The target is an ester cyclase from Rubrobacteraceae, possibly one domain of the protein, with the sequence: MAEDNKAVVRRWIEAYNDRDMRAEAEARAPGYLAHVPAAPGPLDSEAWSRFVATFGEAFPDLRLTVEEILSEGDMVAARVAFRGTHRGEFQGVPPTGEEVAFSCIEVNRVVGGKVEEHWVGLTGMQSTS

The starting binder is a nanobody (VHH) of 118 residues: QVQLVESGGGLVQAGGSLRLSCVVSGSIVFAYLMGWYRQAPGKQRELVAAITIKGSTNYVDSVKGRFTISKDNAKKTVYLQMNSLKPEDTADYFCNLKLFFAPGGGVWGQGTQVTVSS

In silico complex, binder last:
């Protein structure tokens, strides 16, 4: 293949880690949908961008690490670790200064080198001690 | 799906005490932050107390020294002990769980009414 679908997902995550938000947005297809826990419905590309911006404001040092990744056809599954420090307001709560860590399993459908659909499942919160 | 059920509200005289409970049920229970909010008639909902996963607590100034938030992870329960209650504490009290991937402000309970009579 001209481009590996796992590589598409890795570059999307790297774009976020580099705070290259133009590249992060360009990795998403025009009809992008994200399915996140506890949301009333899927987020379109604009809603996803607003949601991601709240993380950047609250956790300016947030970094994502791909711990496992596999693909089959159009689908890419990854276990991704998130680490950061709560330094800004998040969902109405003032910064606590605490380090946070959590993991997710995400599945992405990648077509034509773009992420078209994204499903997120939380696997648990990690202690930072 | 995650559900929150509050209990322990009621009518109490000023100076009295109540203990609110928030039981979390569902297939996965985890939170970045757990909290109690309140809303008096005609007012915006305000944070009362919050507790982090590591156990650090935060309180609105008006309840410091009187209210205590705590959690029991084994029972999946968050508590709010309310002592020295005042009529201005009268409100609907709501439990909330903040999740990293919950853009609507996390998961909310249905609320429990606290009425403090003078």
């Amino acid at each position: 293949m001209a481009e590996d679908n796992k590589a598409v997902v890795r570059r999307w995550i790297e774009a976020y880690n580099d705070r290259d938000m133009r590249a992060e947005a360009e990795a998403r297809a025009p009809g992008y949908l994200a399915h996140v826990p506890a949301a009333p419905g899927p987020l379109d590309s604009e809603a996803w961008s607003r949601f991601v911006a709240t993380f950047g404001e609250a956790f300016p040092d947030l970094r994502l690490t791909v711990e496992e990744i596999l693909s089959e056809g159009d689908m890419v599954a990854a276990r991704v670790a998130f680490r950061g420090t709560h330094r800004g307001e998040f969902q109405g709560v003032p910064p606590t200064g605490e380090e946070v860590a959590f993991s997710c399993i995400e599945v992405n459908r990648v077509v034509g080198g773009k992420v078209e659909e994204h499903w997120v499942g939380l696997t648990g919160m990690q202690s930072t001690s | 799906q995650v559900q929150l059920v509050e209990s322990g509200g009621g009518l109490v005289q000023a100076g009295g005490s109540l203990r609110l409970s928030c039981v979390v049920s569902g297939s996965i229970v985890f939170a970045y932050l757990m909290g109690w909010y309140r809303q008096a008639p005609g007012k915006q909902r305000e944070l009362v107390a919050a507790i982090t996963i590591k156990g650090s607590t935060n309180y609105v100034d008006s309840v410091k020294g009187r209210f205590t938030i705590s959690k029991d992870n084994a029972k999946k329960t968050v508590y709010l002990q309310m002592n020295s209650l005042k009529p201005e504490d009268t409100a609907d009290y709501f439990c909330n769980l903040k999740l990293f991937f919950a853009p609507g402000g996390g998961v909310w309970g249905q609320g429990t009414q606290v009425t403090v009579s003078s």

The site on the target combines helix residues Phe51 and Phe55 with strand residues that include His86, Glu98, Val100, Phe102, Cys104, Val120, Leu122 and Met125. Loops contribute Pro37, Ala38, Phe90, Gln91, Val93 and Thr128, among others. Much of this surface is nonpolar, with polar groups scattered through it.

All structures and outcomes described here come from a structural model, so they are plausible predictions that no measurement has checked. Each chain is numbered sequentially, with no antibody numbering scheme, and the binder's three recognition loops are called CDR1, CDR2 and CDR3.

## Variant 1: Tyr32Trp + Gly104Asp

The first variant enlarges an aromatic residue in CDR1 and adds an acid to CDR3. The starting binder cannot be placed reliably on the target, so the old residues have no contacts to assign. The pair ranks higher and becomes the best design so far.

Trp32 lies against target His86, Phe90 and Val93 and hydrogen-bonds to Gln91, while Asp104 makes no lasting contact. An indole offers both a broad nonpolar face and a hydrogen-bond donor, which makes Trp32 the likelier contributor, although the replacements are not tested separately.

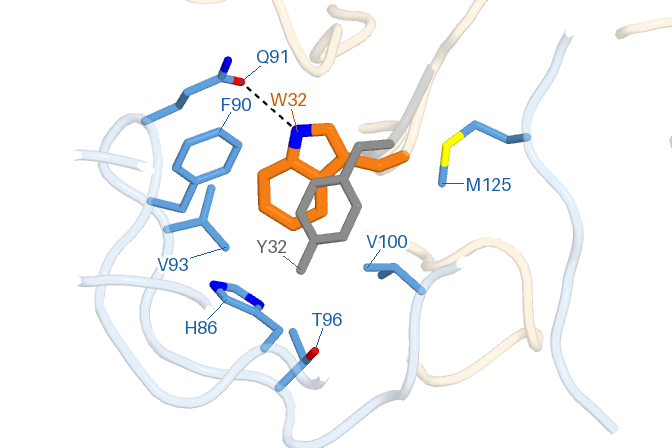
Tyr32Trp is shown near His86, Phe90, Gln91 and Val93, with the old side chain in gray, the new one in orange and these target residues in blue. The close-ups each come from a single predicted structure, whose polar contacts are dashed; a bond that most other predictions lack is treated as absent in the text.

## Variant 2: Val29Asn + Ile53Phe

Val29 in CDR1 has no persistent partner, and Ile53 in CDR2 only grazes target Met125 and Ser127. Replacing both is computed to be favorable, and the pair is kept.

Phe53 rests against Met125, whose backbone now hydrogen-bonds to that of binder Asn29. Aromatic rings pair well with methionine's polarizable sulfur, but either contact could account for the gain.

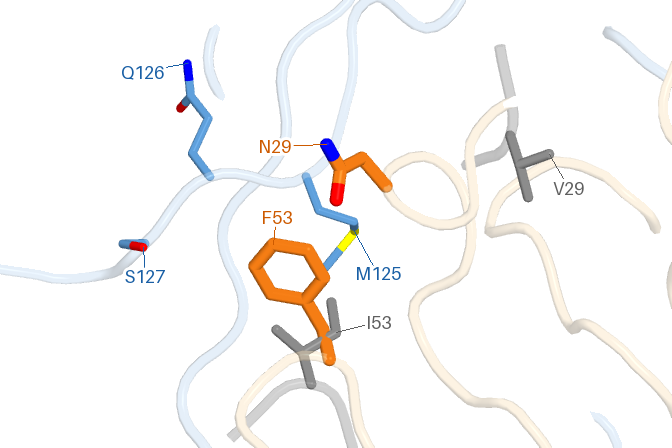
Val29Asn and Ile53Phe appear with target Met125, Gln126 and Ser127.

## Variant 3: Trp32Arg + Phe100Arg

Two aromatic residues become arginines. Trp32 touches target His86, Phe90, Gln91, Val93 and Met125, while Phe100 in CDR3 sits among target Phe55, Phe59, Phe90, Val100, Phe102 and Met125. The variant is predicted to destabilize the complex greatly and is dropped.

The model no longer settles on a binding arrangement. Burying charges against these mostly nonpolar surfaces is probably costly, though each arginine's share is unknown.

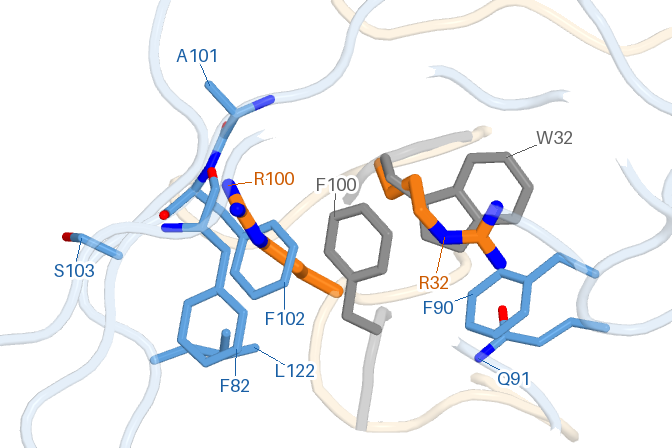
Trp32Arg and Phe100Arg are overlaid on the earlier design's pose, near target Phe90, Gln91, Phe102 and Leu122.

## Variant 4: Phe100Gly

This replacement removes the binder's ring from the same cluster of target phenylalanines, Val100 and Met125. It ranks lower, so Phe100 stays.

Gly100 merely brushes target Phe51, Phe55, Phe102 and Leu122. Binder Trp32 gains contact with target Phe59 and Val100 but loses its hydrogen bond to Gln91, and both it and binder Lys98 leave target Val93. Binder Tyr37 forms a new hydrogen bond to the Gln91 backbone. Lost packing and a more flexible loop probably outweigh these gains.

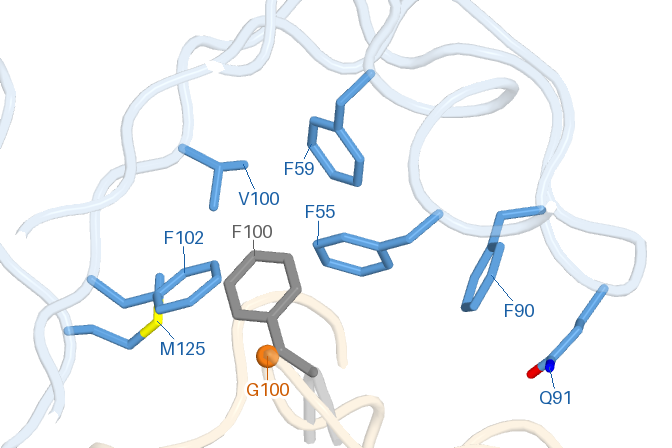
Phe100Gly is shown among target Phe55, Phe59, Phe90 and Phe102.

## Variant 5: Leu33Tyr

Leu33 in CDR1 leans on target Val93. Tyrosine here is expected to help and is carried forward.

Tyr33 touches the same valine, so the contacts do not explain the gain. A flat ring may simply fit the space more closely.

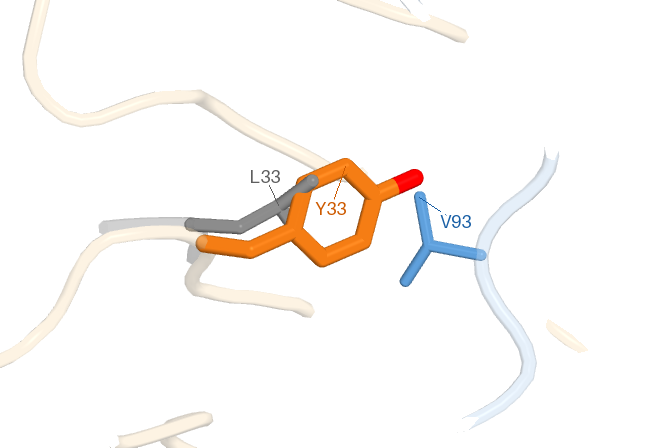
Leu33Tyr is shown beside target Val93.

## Variant 6: Leu99Glu + Phe100Pro + Phe101Leu

Three consecutive CDR3 residues change. The Leu99 backbone hydrogen-bonds to target Gln91, Phe100 occupies the nonpolar cluster, and Phe101 contacts target Pro37, Phe51, Phe55, Phe82, Phe102, Val120 and Leu122. Together the replacements are predicted to strengthen binding, and all three enter the best design so far.

Glu99 keeps the backbone bond to Gln91. Pro100 adds another and meets target Phe102, Leu122 and Met125. Leu101 lies against target Pro37, Phe102, Cys104, Val120 and Leu122, while binder Pro103 loses contact with target Phe51. Proline restricts the backbone and may hold it in a shape suited to Gln91, offsetting the lost aromatic surface, but no single replacement can be credited.

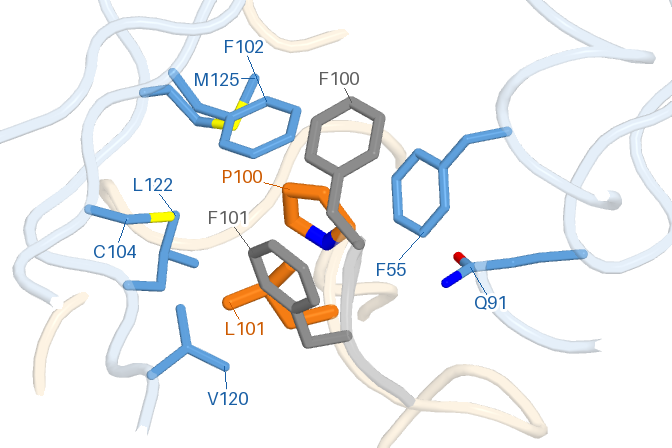
Phe100Pro and Phe101Leu appear with target Gln91, Phe102, Cys104, Val120 and Leu122.

## Variant 7: Pro100Leu

Leucine replaces the proline that touches target Phe102, Leu122 and Met125 and bonds through its backbone to Gln91. The change is computed to be unfavorable and is not kept.

Leu100 contacts target Phe90, Val100, Phe102 and Met125, but the backbone bond disappears, and binder Leu101 loses target Cys104. This suggests that loop geometry matters more here than added nonpolar bulk.

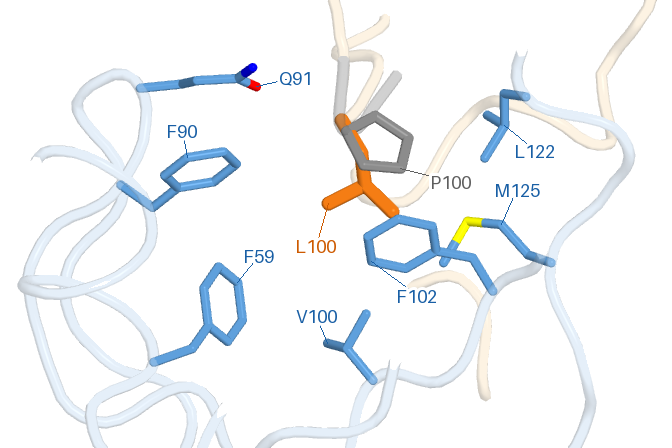
Pro100Leu is shown with target Phe90, Gln91, Val100, Phe102 and Met125.

## Variant 8: Asn29Arg + Tyr33Gln

In CDR1, Asn29 shares a backbone hydrogen bond with target Met125, and Tyr33 rests on target Val93. The double replacement ranks lower than the best design so far and is set aside.

Arg29 retains the bond and adds one to the backbone of target Thr123. Gln33 still touches Val93, but binder Thr52 loses its packing against target Glu98. Removing the ring may cost more than the new bond returns, although the arginine could also be responsible.

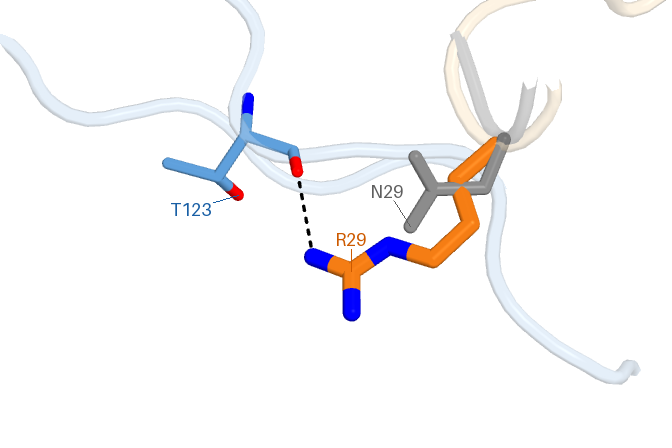
Asn29Arg is shown next to target Thr123.

## Variant 9: Ala102Gly

Binder Ala102 in CDR3 hydrogen-bonds to target Gln91 through its backbone. Removing its methyl group is predicted to stabilize the complex, and glycine is adopted.

The bond persists, and neighboring Leu101 now reaches target Phe55. Glycine allows backbone angles that alanine disfavors, which may let the leucine settle further into the site.

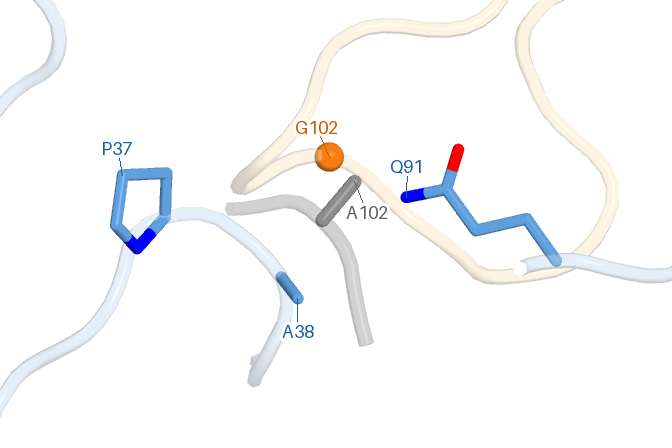
Ala102Gly appears with target Pro37, Ala38 and Gln91.

## Variant 10: Pro100Arg

Arginine takes the place of the binder's proline beside target Gln91, Phe102, Leu122 and Met125. This variant ranks far lower, and proline remains.

No reliable arrangement of the complex emerges. This one replacement is enough for that effect, probably because it puts a long, charged side chain in nonpolar surroundings while releasing the backbone restraint.

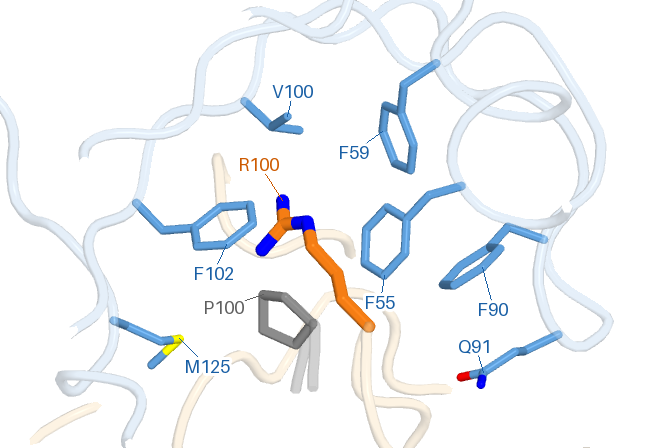
Pro100Arg is shown among target Phe55, Phe59, Phe90, Phe102 and Met125.

## Variant 11: Glu99Asn + Pro100Leu

Binder Glu99 and Pro100 both make backbone bonds to target Gln91 and touch Leu122, with the proline also meeting target Phe102 and Met125. Replacing them is expected to hurt, so neither change is retained.

Asn99 keeps its bond and Leu100 does not, instead lying against target Phe59, Phe90, Phe102 and Met125. Neither touches Leu122. Leucine was already unfavorable alone and may explain the result, leaving the effect of asparagine uncertain.

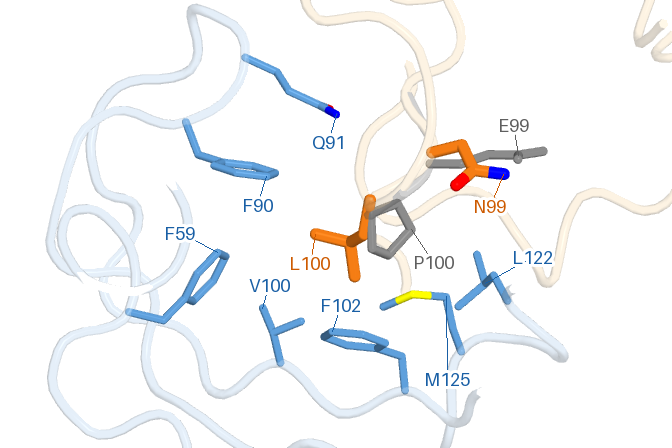
Glu99Asn and Pro100Leu appear with target Phe59, Phe90, Gln91, Phe102 and Leu122.

## Variant 12: Tyr33Ile

The binder's tyrosine against target Val93 becomes a branched aliphatic residue. The replacement is predicted to weaken binding sharply and is rejected.

Ile33 still reaches Val93, but adjacent Trp32 loses both that valine and its hydrogen bond to target Gln91. Isoleucine branches close to the backbone and may distort CDR1 enough to shift the tryptophan.

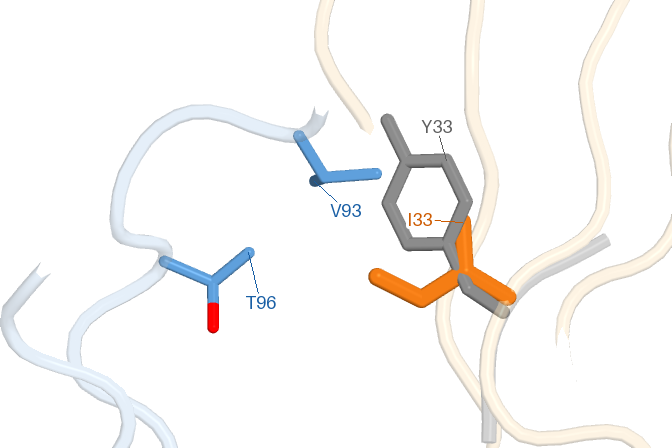
Tyr33Ile is shown with target Val93 and Thr96.

## Variant 13: Tyr33Leu

The same tyrosine on target Val93 now reverts to the starting leucine. The computed effect is unfavorable, and Tyr33 stays.

Leu33 maintains the Val93 contact, so again the contacts offer no explanation. The result agrees with variant 5 and suggests that shape matters here beyond nonpolar character alone.

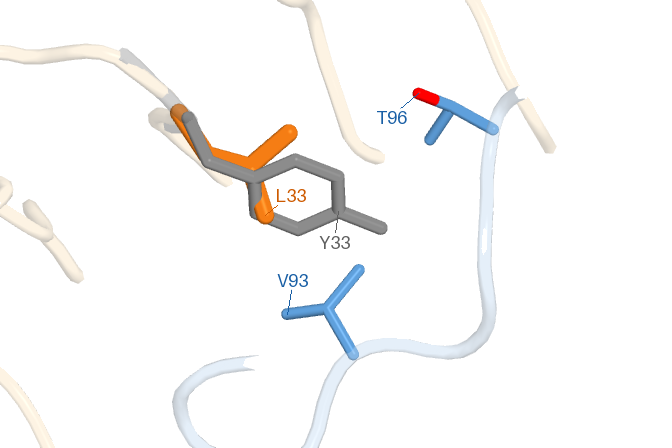
Tyr33Leu appears beside target Val93 and Thr96.

## Variant 14: Pro100Arg + Gly106Asp

Opposite charges enter CDR3, replacing Pro100, which contacts target Gln91, Phe102, Leu122 and Met125, and Gly106, which has no consistent partner. The pair is computed to be strongly unfavorable and is discarded.

As with Pro100Arg alone, the binder cannot be positioned with confidence. The arginine is the likely cause, and the aspartate does not compensate.

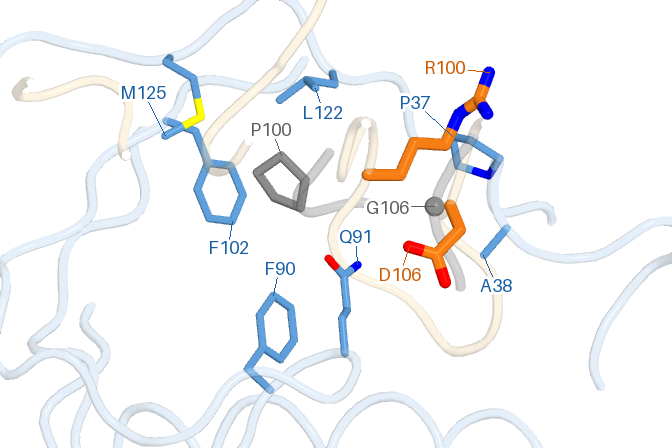
Pro100Arg and Gly106Asp are overlaid on the earlier design's pose, with target Pro37, Phe90, Gln91 and Phe102.

## Variant 15: Pro100Val + Gly102Glu

Binder Pro100 and Gly102 both hydrogen-bond to target Gln91 through the backbone, and the proline also rests on target Phe102, Leu122 and Met125. The variant ranks lower, leaving the best design so far unchanged.

Both bonds survive. Val100 meets target Phe90, Phe102 and Leu122, and Glu102 touches target Ala38. However, binder Glu99 loses Leu122, and binder Leu101 loses target Phe55. Giving up proline's rigidity, glycine's freedom or both probably changes how the loop sits.

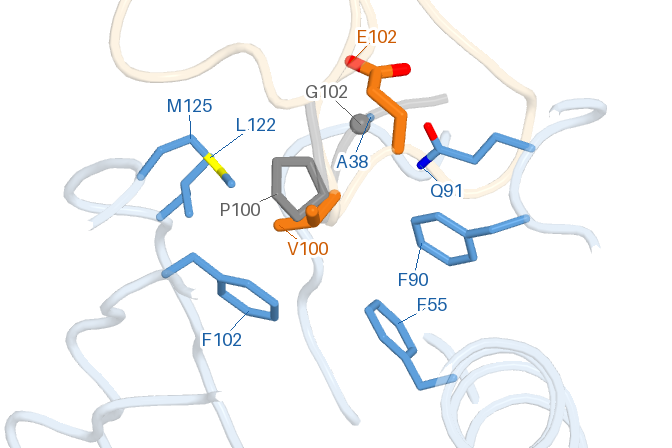
Pro100Val and Gly102Glu are shown with target Ala38, Phe55, Phe90, Gln91 and Leu122.

## The resulting design

Variant 9 is the best design overall and ranks far higher than the start. It carries Val29Asn + Tyr32Trp + Leu33Tyr + Ile53Phe + Leu99Glu + Phe100Pro + Phe101Leu + Ala102Gly + Gly104Asp, and its interface is predicted with confidence.

Its sequence is: QVQLVESGGGLVQAGGSLRLSCVVSGSINFAWYMGWYRQAPGKQRELVAAITFKGSTNYVDSVKGRFTISKDNAKKTVYLQMNSLKPEDTADYFCNLKEPLGPDGGVWGQGTQVTVSS

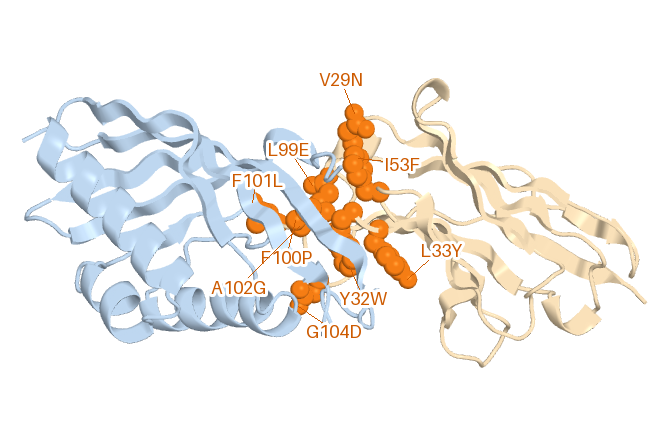
The whole final complex is shown with the target in pale blue, the binder in pale orange and the side chains that differ from the start as orange spheres.

## What this target wants from a binder

The predictions favor a binder that covers the nonpolar surface while surrounding target Gln91 with hydrogen bonds. In CDR3, the backbones of positions 99, 100 and 102 supply those bonds. The preferred loop has a rigid proline at 100, against target Phe102, Leu122 and Met125, and a glycine at 102. Between them, a nonpolar leucine reaches target Pro37, Phe55, Cys104, Val120 and Leu122 and makes a backbone bond with Ala38.

In CDR1, the favored design has tryptophan at 32, spanning target His86, Phe90, Val93, Val100 and Met125 while bonding to Gln91, and tyrosine at 33 against Val93. Target Met125 also receives a backbone bond from binder Asn29 and an aromatic neighbor in Phe53. The residues at 29, 32, 53, 99 and 101 arrived in combinations, so their individual value is less certain. Unchanged binder residues complete the interface: Phe30 lies against target Leu122 and Thr123, Thr52 and Ser56 hydrogen-bond to target Glu98, and Lys54 bonds to target Thr128.

The predictions weigh most heavily against arginine at binder position 100 and isoleucine at 33. They also disfavor glycine or leucine at 100, leucine at 33 and even alanine's small side chain at 102. At these positions, they favor side chains that both suit the local surface and leave neighboring Trp32 and Leu101 in place.